# An antibody Fv against a Pseudomonas DUF6916 domain-containing protein

## The starting interface

The starting design is an antibody Fv whose heavy chain (HC) and light chain (LC) both rest on the target, a DUF6916 domain-containing protein from Pseudomonas. All structures and effects described here are predictions from a structural model, plausible but untested by experiment. Numbering is sequential along each chain and follows no antibody convention.

Target sequence: MTIESLLPLVGSCFVSQTSHGSMPLYLYSVEALDRRGLPEHFAAPLSLIFSGSTQQMMSQDNYLLEHAEIGSLKLFLVPVVAPGTAPRDSAHYYQALLS

Starting design: VH: QVQLVQSGAEVKKPGSSVKVSCKASGYTFTGYYMHWVRQAPGQGLEWIGYIFWNSGKTEYNQKFKDKATITADESTNTAYMELSSLRSEDTAVYYCARFDHDEAYWGQGTLVTVSS VL: DIQMTQSPSTLSASVGDRVTITCSASSSVLVFHWYQQKPGKAPKLLIYTAENLASGVPARFSGSGSGTEFTLTISSLQPDDFATYYCHQEKSKYWTFGQGTKVEVK

Backbone model:
């Protein structure tokens, strides 16, 4: 997955199927992180921020996400504080890192 | 509590334009999509397009790309939709709408009537 | 280019009836919702992501389906449920609505 392929998907819904039902997550932002000394042939890691319902909290874990355009992705999601641009108390936020 | 409040009803002549506003209260719409939907009298819902605040990106239903222009003003927490070259078939209720995970927020609707 | 077709277009029912409305998509849909709309009012979300009950919606409403076929069920129709119902899909930020199903007093 490249940043160019992910940026058009910002604001679209990824659906995680869990034992407690389907859990919608919206791709809030995609950002290329600093390489920080990575070898030149490695791509910069990507930070994906997802927003989710305040009525459901997802724990840190691996999740299988479905997306209408790109199919299935297995992502390790970590709960994070709301981004500075996010409305207060409007969602729970999660980060995935891709290399 | 999030509320979307739209500008009042408009009566317009064919060939003119109209600008409908949608003010969000309860929190800013930064980081979310604002959609516009129309409903002609006795008809179903028809998607017009959206604006995404973070990037300023807009997209339109092909049917409306030469009819509608969607903008936003962060300082007033207000989205706008301008309709140009109005015709009688543009008579409809126009809604702003936002979908937020497990909740949907709709404005009350703005009736635009186009008649001579 | 996805089309959403609801069936039936109009349904006459009595209080207490089990009501079933279907929505067929021209291609597979992942992000799917149901709305209720009463005359002179904006649509109200009933079911999100095909099967999840929206906040404040009575338990007599339920949704099911995946792929191209989706169903809204009202287990025992109440007076407040006479309205028009719309299916809704989102693909790559593009929205499509079904044509609507009017549920009216028999």

HC Tyr33 and Phe52 meet the target loop around Val10, HC Tyr27 and Tyr32 lie against target Pro87, and CDR-H3 reaches target Tyr26 and the stretch from Ser51 to Gln55. The LC covers strand residues Cys13, Val15, Ser22 and Pro24 of the target, with further contacts at Pro8, Glu66, His67 and Glu69. Each mutant is compared with the baseline, the best design up to that point.

## CDR-H1 and the light-chain loops

HC G31D places an acid in CDR-H1, where Gly31 has no stable contact with the target. Predicted affinity is essentially unchanged. Asp31 finds no partner either, so its charge probably stays in solvent. Elsewhere, HC Asp102 gains a hydrogen bond to the backbone of target Gln55, and HC Phe99 leaves target Tyr26.

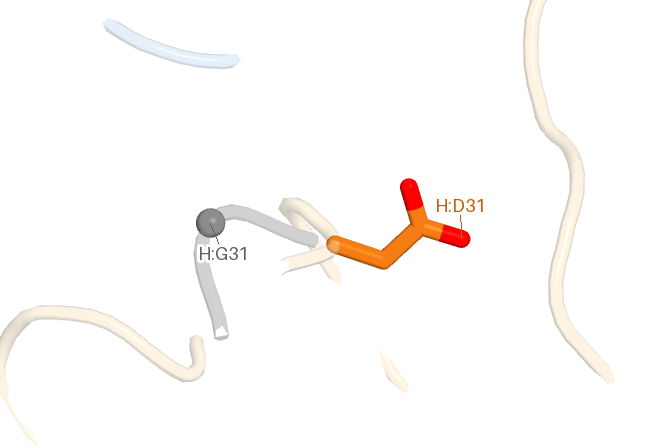
HC G31D, with the old binder overlaid on the new pose, the old residue in gray and the new in orange; target residues, blue in these close-ups, are too distant to be drawn here. Each close-up shows one of several predicted models, with close polar atoms joined by dashes; some don't hold up in repeat predictions, and the text doesn't count them.

LC L30K/S92G changes two contact residues: Leu30 lies against target Val15, Glu66 and His67, and Ser92 hydrogen-bonds to target Glu69. Predicted affinity decreases sharply, and the model cannot place the mutant reliably. Lysine may suit the partly nonpolar site poorly despite the nearby acid, and glycine may loosen CDR-L3, but the two effects cannot be separated.

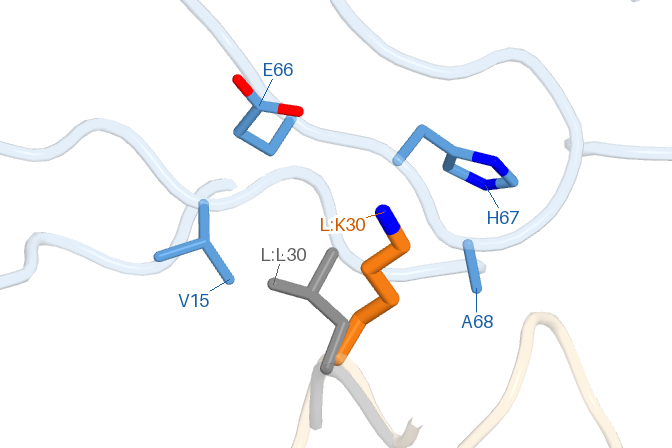
LC L30K, with the mutant overlaid on the earlier design's pose, beside target Val15, Glu66, His67 and Ala68.

LC Ser55 only grazes target Gln55, and S55N gives it a somewhat longer polar side chain. Predicted affinity holds steady. Asparagine makes the same marginal contact, as might be expected at the rim of an interface.

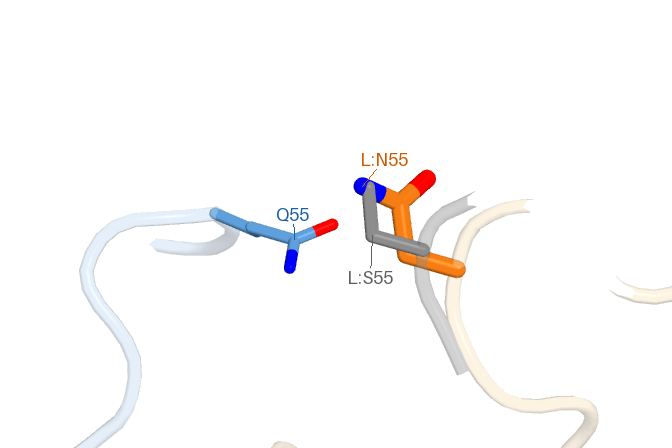
LC S55N next to target Gln55.

LC T49S removes a methyl group from Thr49, which rests on target Val15. Predicted affinity decreases, and no dependable pose emerges. The branched threonine may supply a close nonpolar fit that serine cannot, although this is hard to confirm without a pose.

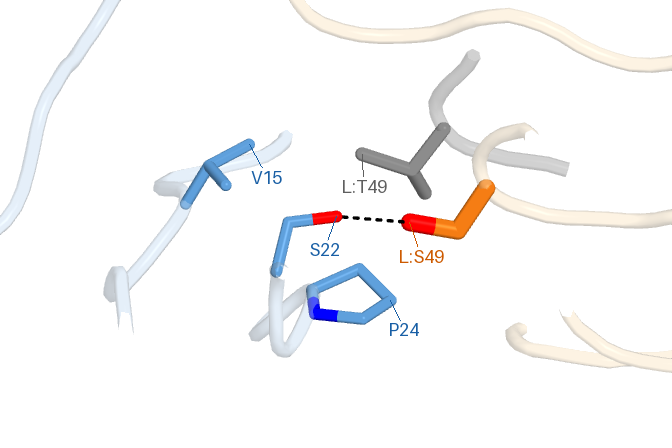
LC T49S with target Val15, Ser22 and Pro24.

LC S92K puts a positive charge in place of the serine that hydrogen-bonds to target Glu69. There is no appreciable change in predicted affinity. Lys92 touches the glutamate without a hydrogen bond or salt bridge, suggesting that the serine's bond is dispensable. LC Lys93 gains a bond to the backbone of target Gly11, while HC Phe52 and Phe99 lose their contacts with target Val10 and Tyr26.

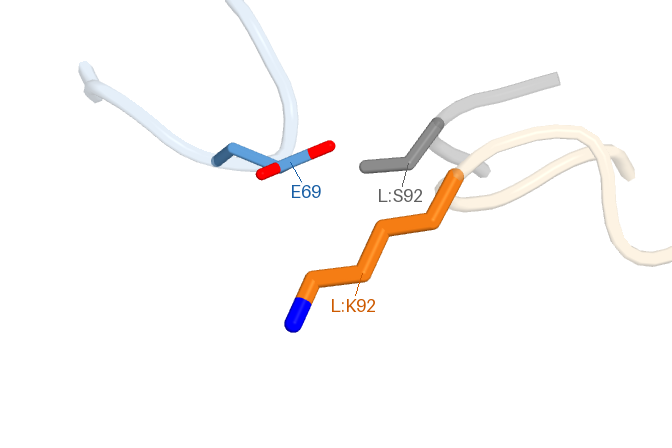
LC S92K beside target Glu69.

LC S55Y introduces an aromatic ring at the serine that skims target Gln55. Predicted affinity stays level. Tyrosine, like asparagine, hardly reaches the glutamine, so the position appears to offer little whatever its size. HC Phe52 also slips away from target Val10.

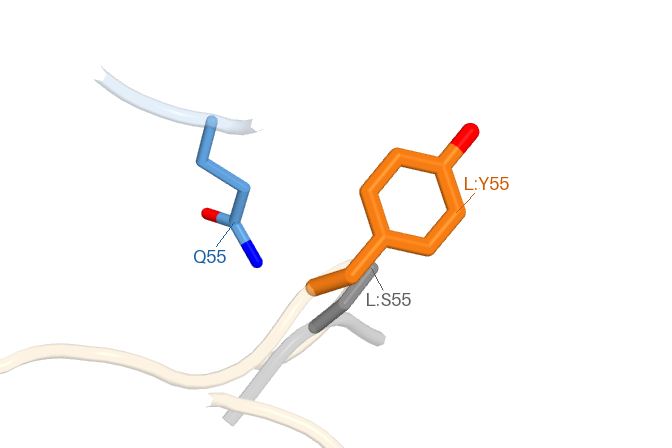
LC S55Y next to target Gln55.

HC N54G/E103D shortens residues in CDR-H2 and CDR-H3, neither of which engages the target consistently. The mutant matches the baseline in predicted affinity. Gly54 and Asp103 are equally disengaged, so there is probably little to lose, although LC Ser92 sits less closely against target Glu69. The starting design remains the baseline.

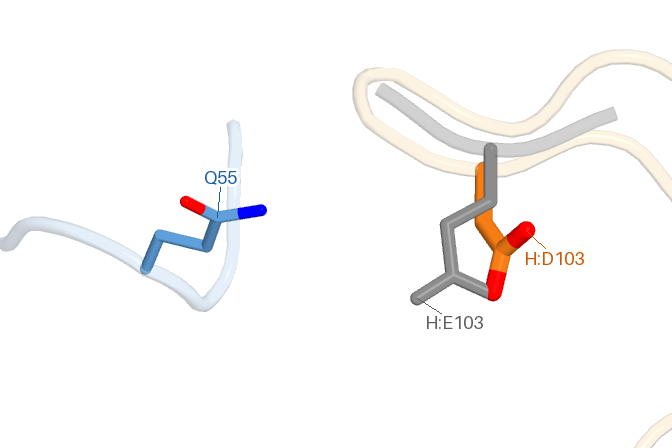
HC E103D near target Gln55.

## The target surface around Ser22 and Val10

LC E51P replaces a CDR-L2 glutamate that hydrogen-bonds to both the side chain and backbone of target Ser22. Predicted affinity increases, and the mutant becomes the baseline. Pro51 has no lasting target contact, but LC Lys91 now meets target Ala68, and LC Lys93 lies against target Gly11 and bonds to its backbone. HC Phe99 and LC Ser92 lose their packing with target Tyr26 and Glu69. Proline may stiffen the loop, or the glutamate's bonds may not have repaid the cost of stripping water from its charge.

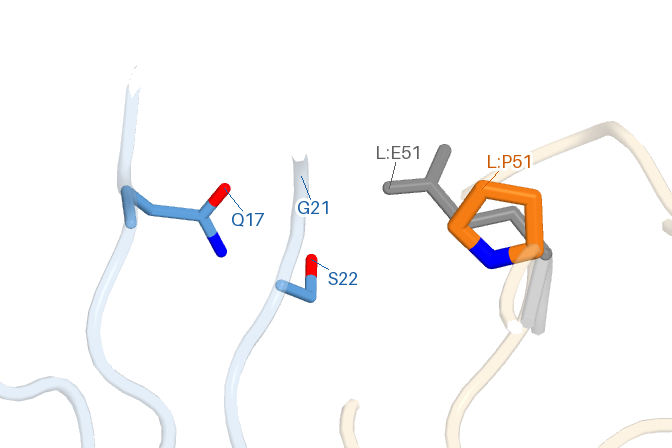
LC E51P with target Gln17, Gly21 and Ser22.

HC Y33V removes a ring that covers target Gly11 and hydrogen-bonds through its hydroxyl to the backbone of target Val10. Predicted affinity again increases, and the mutation is retained. Val33 only brushes Gly11. LC Lys93 trades its bond with Gly11 for bonds to the backbone of target Pro8 and Val10, and LC Ser92 settles back against target Glu69. The smaller residue plausibly leaves room for the lysine to take over the Val10 backbone.

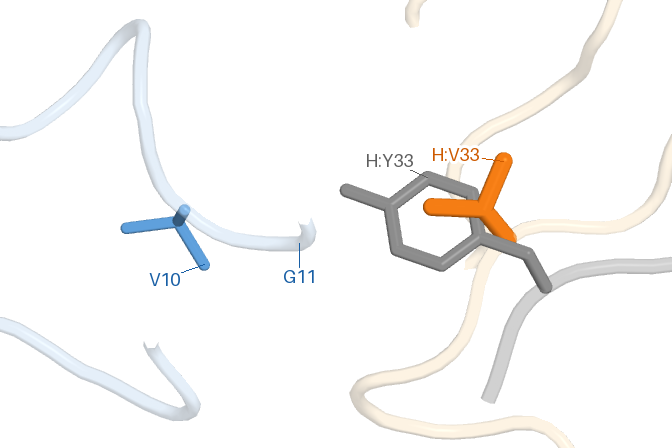
HC Y33V beside target Val10 and Gly11.

## CDR-H3 and the light-chain contacts

HC D100R reverses the charge of a CDR-H3 aspartate that has no regular target partner. Predicted affinity does not move appreciably, and the baseline stands. Arg100 nevertheless forms a salt bridge with target Asp89 and a hydrogen bond with target Tyr93. Desolvating and immobilizing a long charged side chain may cost about as much as these interactions return.

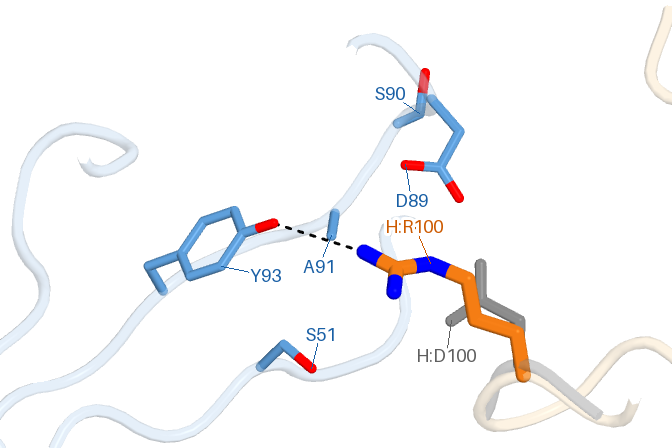
HC D100R among target Ser51, Asp89, Ser90, Ala91 and Tyr93.

LC T49M/K93Y enlarges two residues. Thr49 now touches target Val15 and Pro24, while Lys93 runs along target Gly11 and Ser12 and bonds to the backbone of Pro8 and Val10. A large decrease in predicted affinity follows. Met49 keeps both neighbors, but Tyr93 retains only the Pro8 bond, and LC Glu90 loses a hydrogen bond to target Tyr26. Loss of the lysine's flexible reach to backbone carbonyls is a likely cause, though crowding by methionine could also contribute.

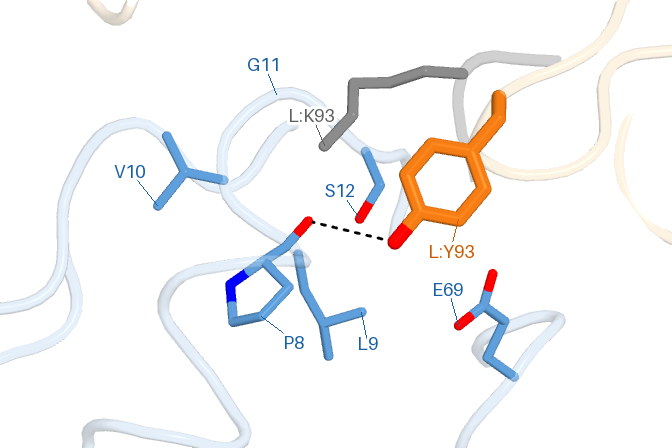
LC K93Y with target Pro8, Leu9, Val10, Gly11, Ser12 and Glu69.

LC N52G removes the amide that hydrogen-bonds to the backbone of target Ser22. Predicted affinity decreases. Gly52 makes no steady contact, and a new bond from LC Tyr48 to target Gln56 apparently fails to compensate. In this baseline, the asparagine may help hold CDR-L2 against the strand.

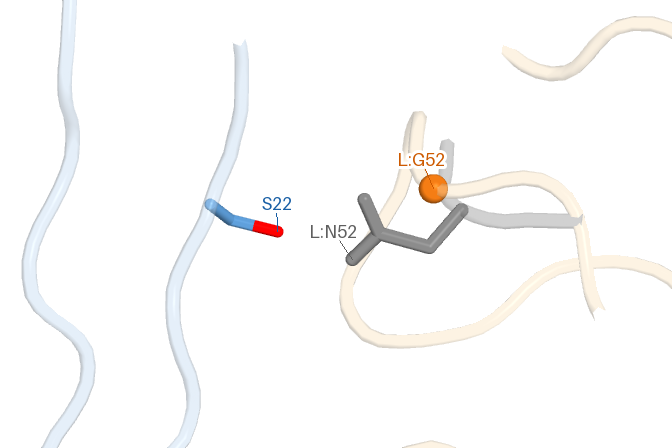
LC N52G beside target Ser22.

## CDR-H2 and the target strands

HC F52Y adds a hydroxyl to the ring that sits on target Val10. The effect on predicted affinity is negligible, and phenylalanine stays. Tyr52 keeps Val10 and extends to target Gly11 but forms no hydrogen bond, so the hydroxyl seems to add little.

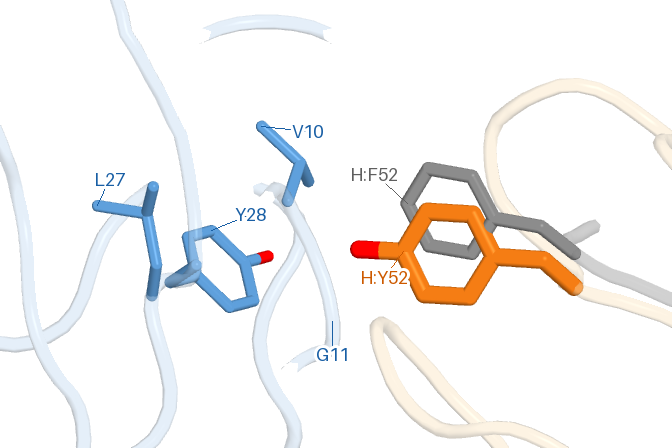
HC F52Y with target Val10, Gly11, Leu27 and Tyr28.

HC N54R/S55Y lengthens adjacent CDR-H2 residues, neither of which has a steady hold on the target. Predicted affinity increases, and both mutations enter the baseline. Arg54 lies along target Tyr28 and hydrogen-bonds to its side chain and backbone, Tyr55 covers target Leu7 and Val10, and HC Tyr32 also meets Tyr28. The larger side chains appear to extend the interface onto unused surface, although this mutant cannot apportion the gain.

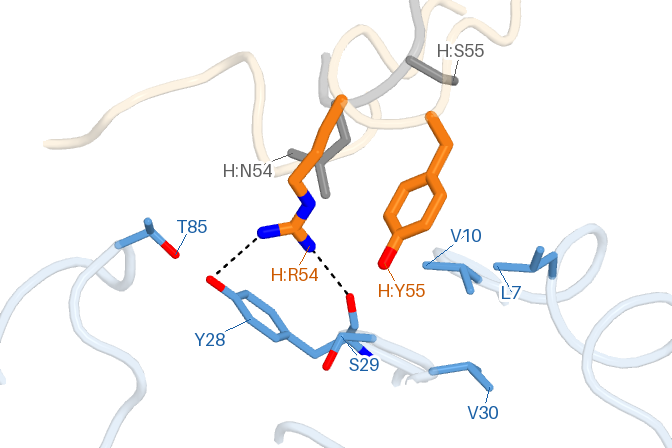
HC N54R/S55Y with target Leu7, Val10, Tyr28, Ser29, Val30 and Thr85.

LC V31L adds a carbon to the valine resting on target Cys13. Predicted affinity decreases steeply. Leu31 reaches target Val15 and Pro24 as well as Cys13, but the HC contacts shift: Tyr32 leaves target Tyr28 for Ser90, Arg54 exchanges a hydrogen bond with Tyr28 for a salt bridge with target Glu31, Phe52 meets Tyr28, and Asp102 loses its packing with target Ser53. The extra bulk may act as a wedge that disturbs the fit of the whole Fv.

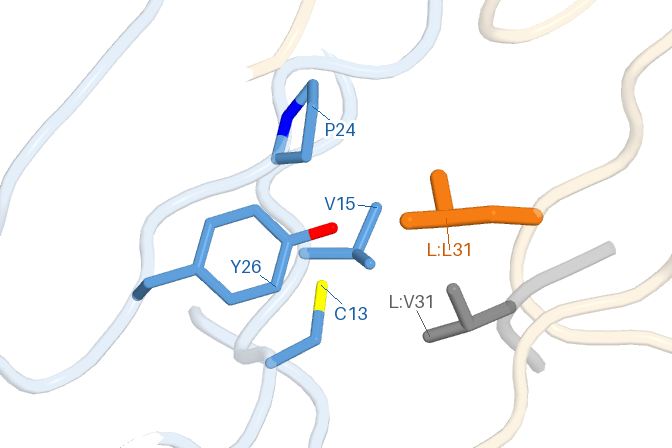
LC V31L against target Cys13, Val15, Pro24 and Tyr26.

LC N52G is now made on the baseline carrying HC Arg54 and Tyr55, where LC Asn52 still bonds to the backbone of target Ser22. This time predicted affinity is about the same, and the asparagine is kept. Glycine again forfeits the bond. The broader HC interface may make that loss easier to bear, but the local contacts do not explain the difference.

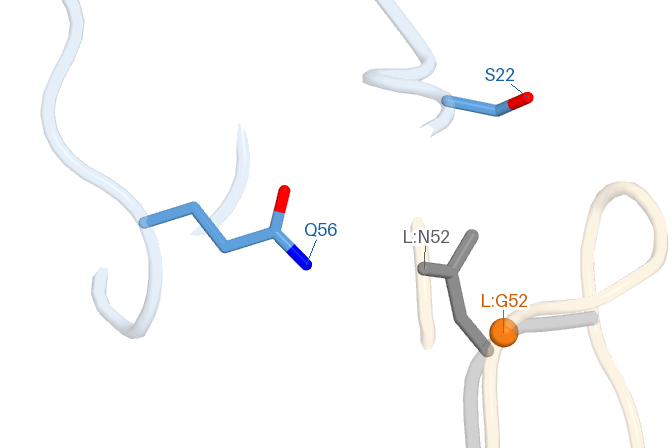
LC N52G with target Ser22 and Gln56.

HC F52L substitutes an aliphatic side chain for the ring, which now contacts target Val10 and Gly11. Predicted affinity increases, making this mutant the baseline. Leu52 keeps only Val10, while HC Tyr55 gains a hydrogen bond to the backbone of target Val30, and HC Phe99 and Asp100 come against target Tyr26. HC His101 gives up Tyr26 and its bond to target Ser51, and HC Tyr32 leaves target Pro87. Leucine, smaller than either ring tried here, may let the neighboring residues settle more favorably.

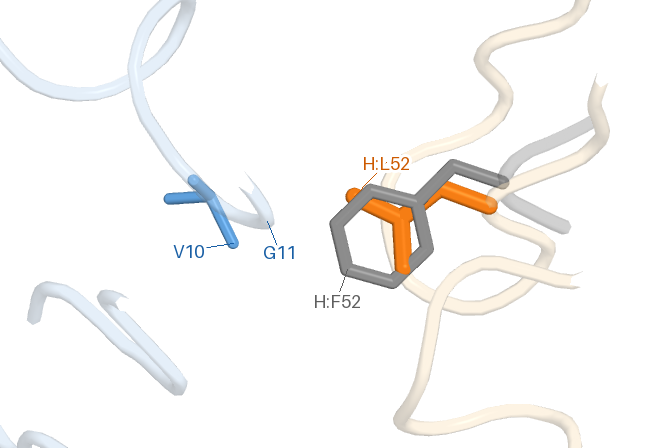
HC F52L beside target Val10 and Gly11.

HC Y55V shrinks the residue that spans target Leu7 and Val10 and bonds to the Val30 backbone. Predicted affinity decreases, so tyrosine is retained. Val55 scarcely reaches Val10, HC Arg54 loses a hydrogen bond to target Tyr28, and HC Phe99 leaves target Tyr26. New contacts from HC Tyr32 to target Pro87, and from HC His101 to target Tyr26 and Ser51, do not offset this. The site seems to need the length and hydroxyl of tyrosine, beyond hydrophobicity alone.

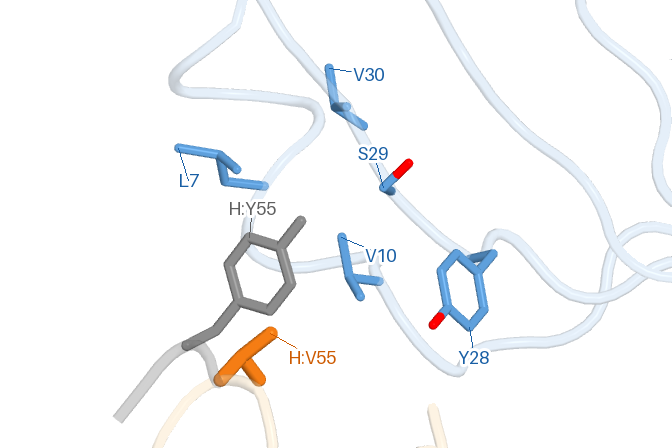
HC Y55V with target Leu7, Val10, Tyr28, Ser29 and Val30.

## What the target asks of a binder

The best design carries HC Y33V/F52L/N54R/S55Y and LC E51P. Its interface is modelled with confidence, and its predicted affinity is far higher than that of the starting design.

Final design: VH: QVQLVQSGAEVKKPGSSVKVSCKASGYTFTGYVMHWVRQAPGQGLEWIGYILWRYGKTEYNQKFKDKATITADESTNTAYMELSSLRSEDTAVYYCARFDHDEAYWGQGTLVTVSS VL: DIQMTQSPSTLSASVGDRVTITCSASSSVLVFHWYQQKPGKAPKLLIYTAPNLASGVPARFSGSGSGTEFTLTISSLQPDDFATYYCHQEKSKYWTFGQGTKVEVK

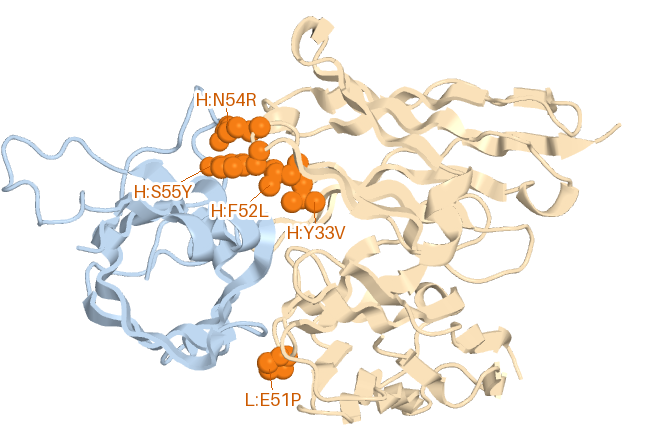
The final complex, with the target in pale blue, the binder in pale orange and the side chains that differ from the start as orange spheres.

Around target Leu7, Val10 and Gly11, the predictions favor modest aliphatic residues at HC 33 and 52, a far-reaching tyrosine at HC 55, and a lysine at LC 93 that bonds to the target backbone. Arginine at HC 54 complements target Tyr28, though it is only tested together with Tyr55. CDR-H3 and LC Glu90 complete the interface, engaging target Tyr26 and, through CDR-H3, Ser51 to Thr54.

Over target Cys13, Val15 and Pro24, the predictions favor a close fit by small branched residues, LC Val31 and Thr49, with Leu30 alongside. Beside target Ser22 they prefer proline to glutamate at LC 51, while the value of LC Asn52 depends on the rest of the design.

The changes to avoid are enlarging LC 31, trimming LC 49 or HC 55, and the pairs LC L30K/S92G and T49M/K93Y. The substitutions tried at HC 31, HC 100, HC 103 and LC 55, and lysine at LC 92, offer no predicted gain. On this surface, the model appears to reward side chains that let both chains seat well more than it rewards an added contact or salt bridge.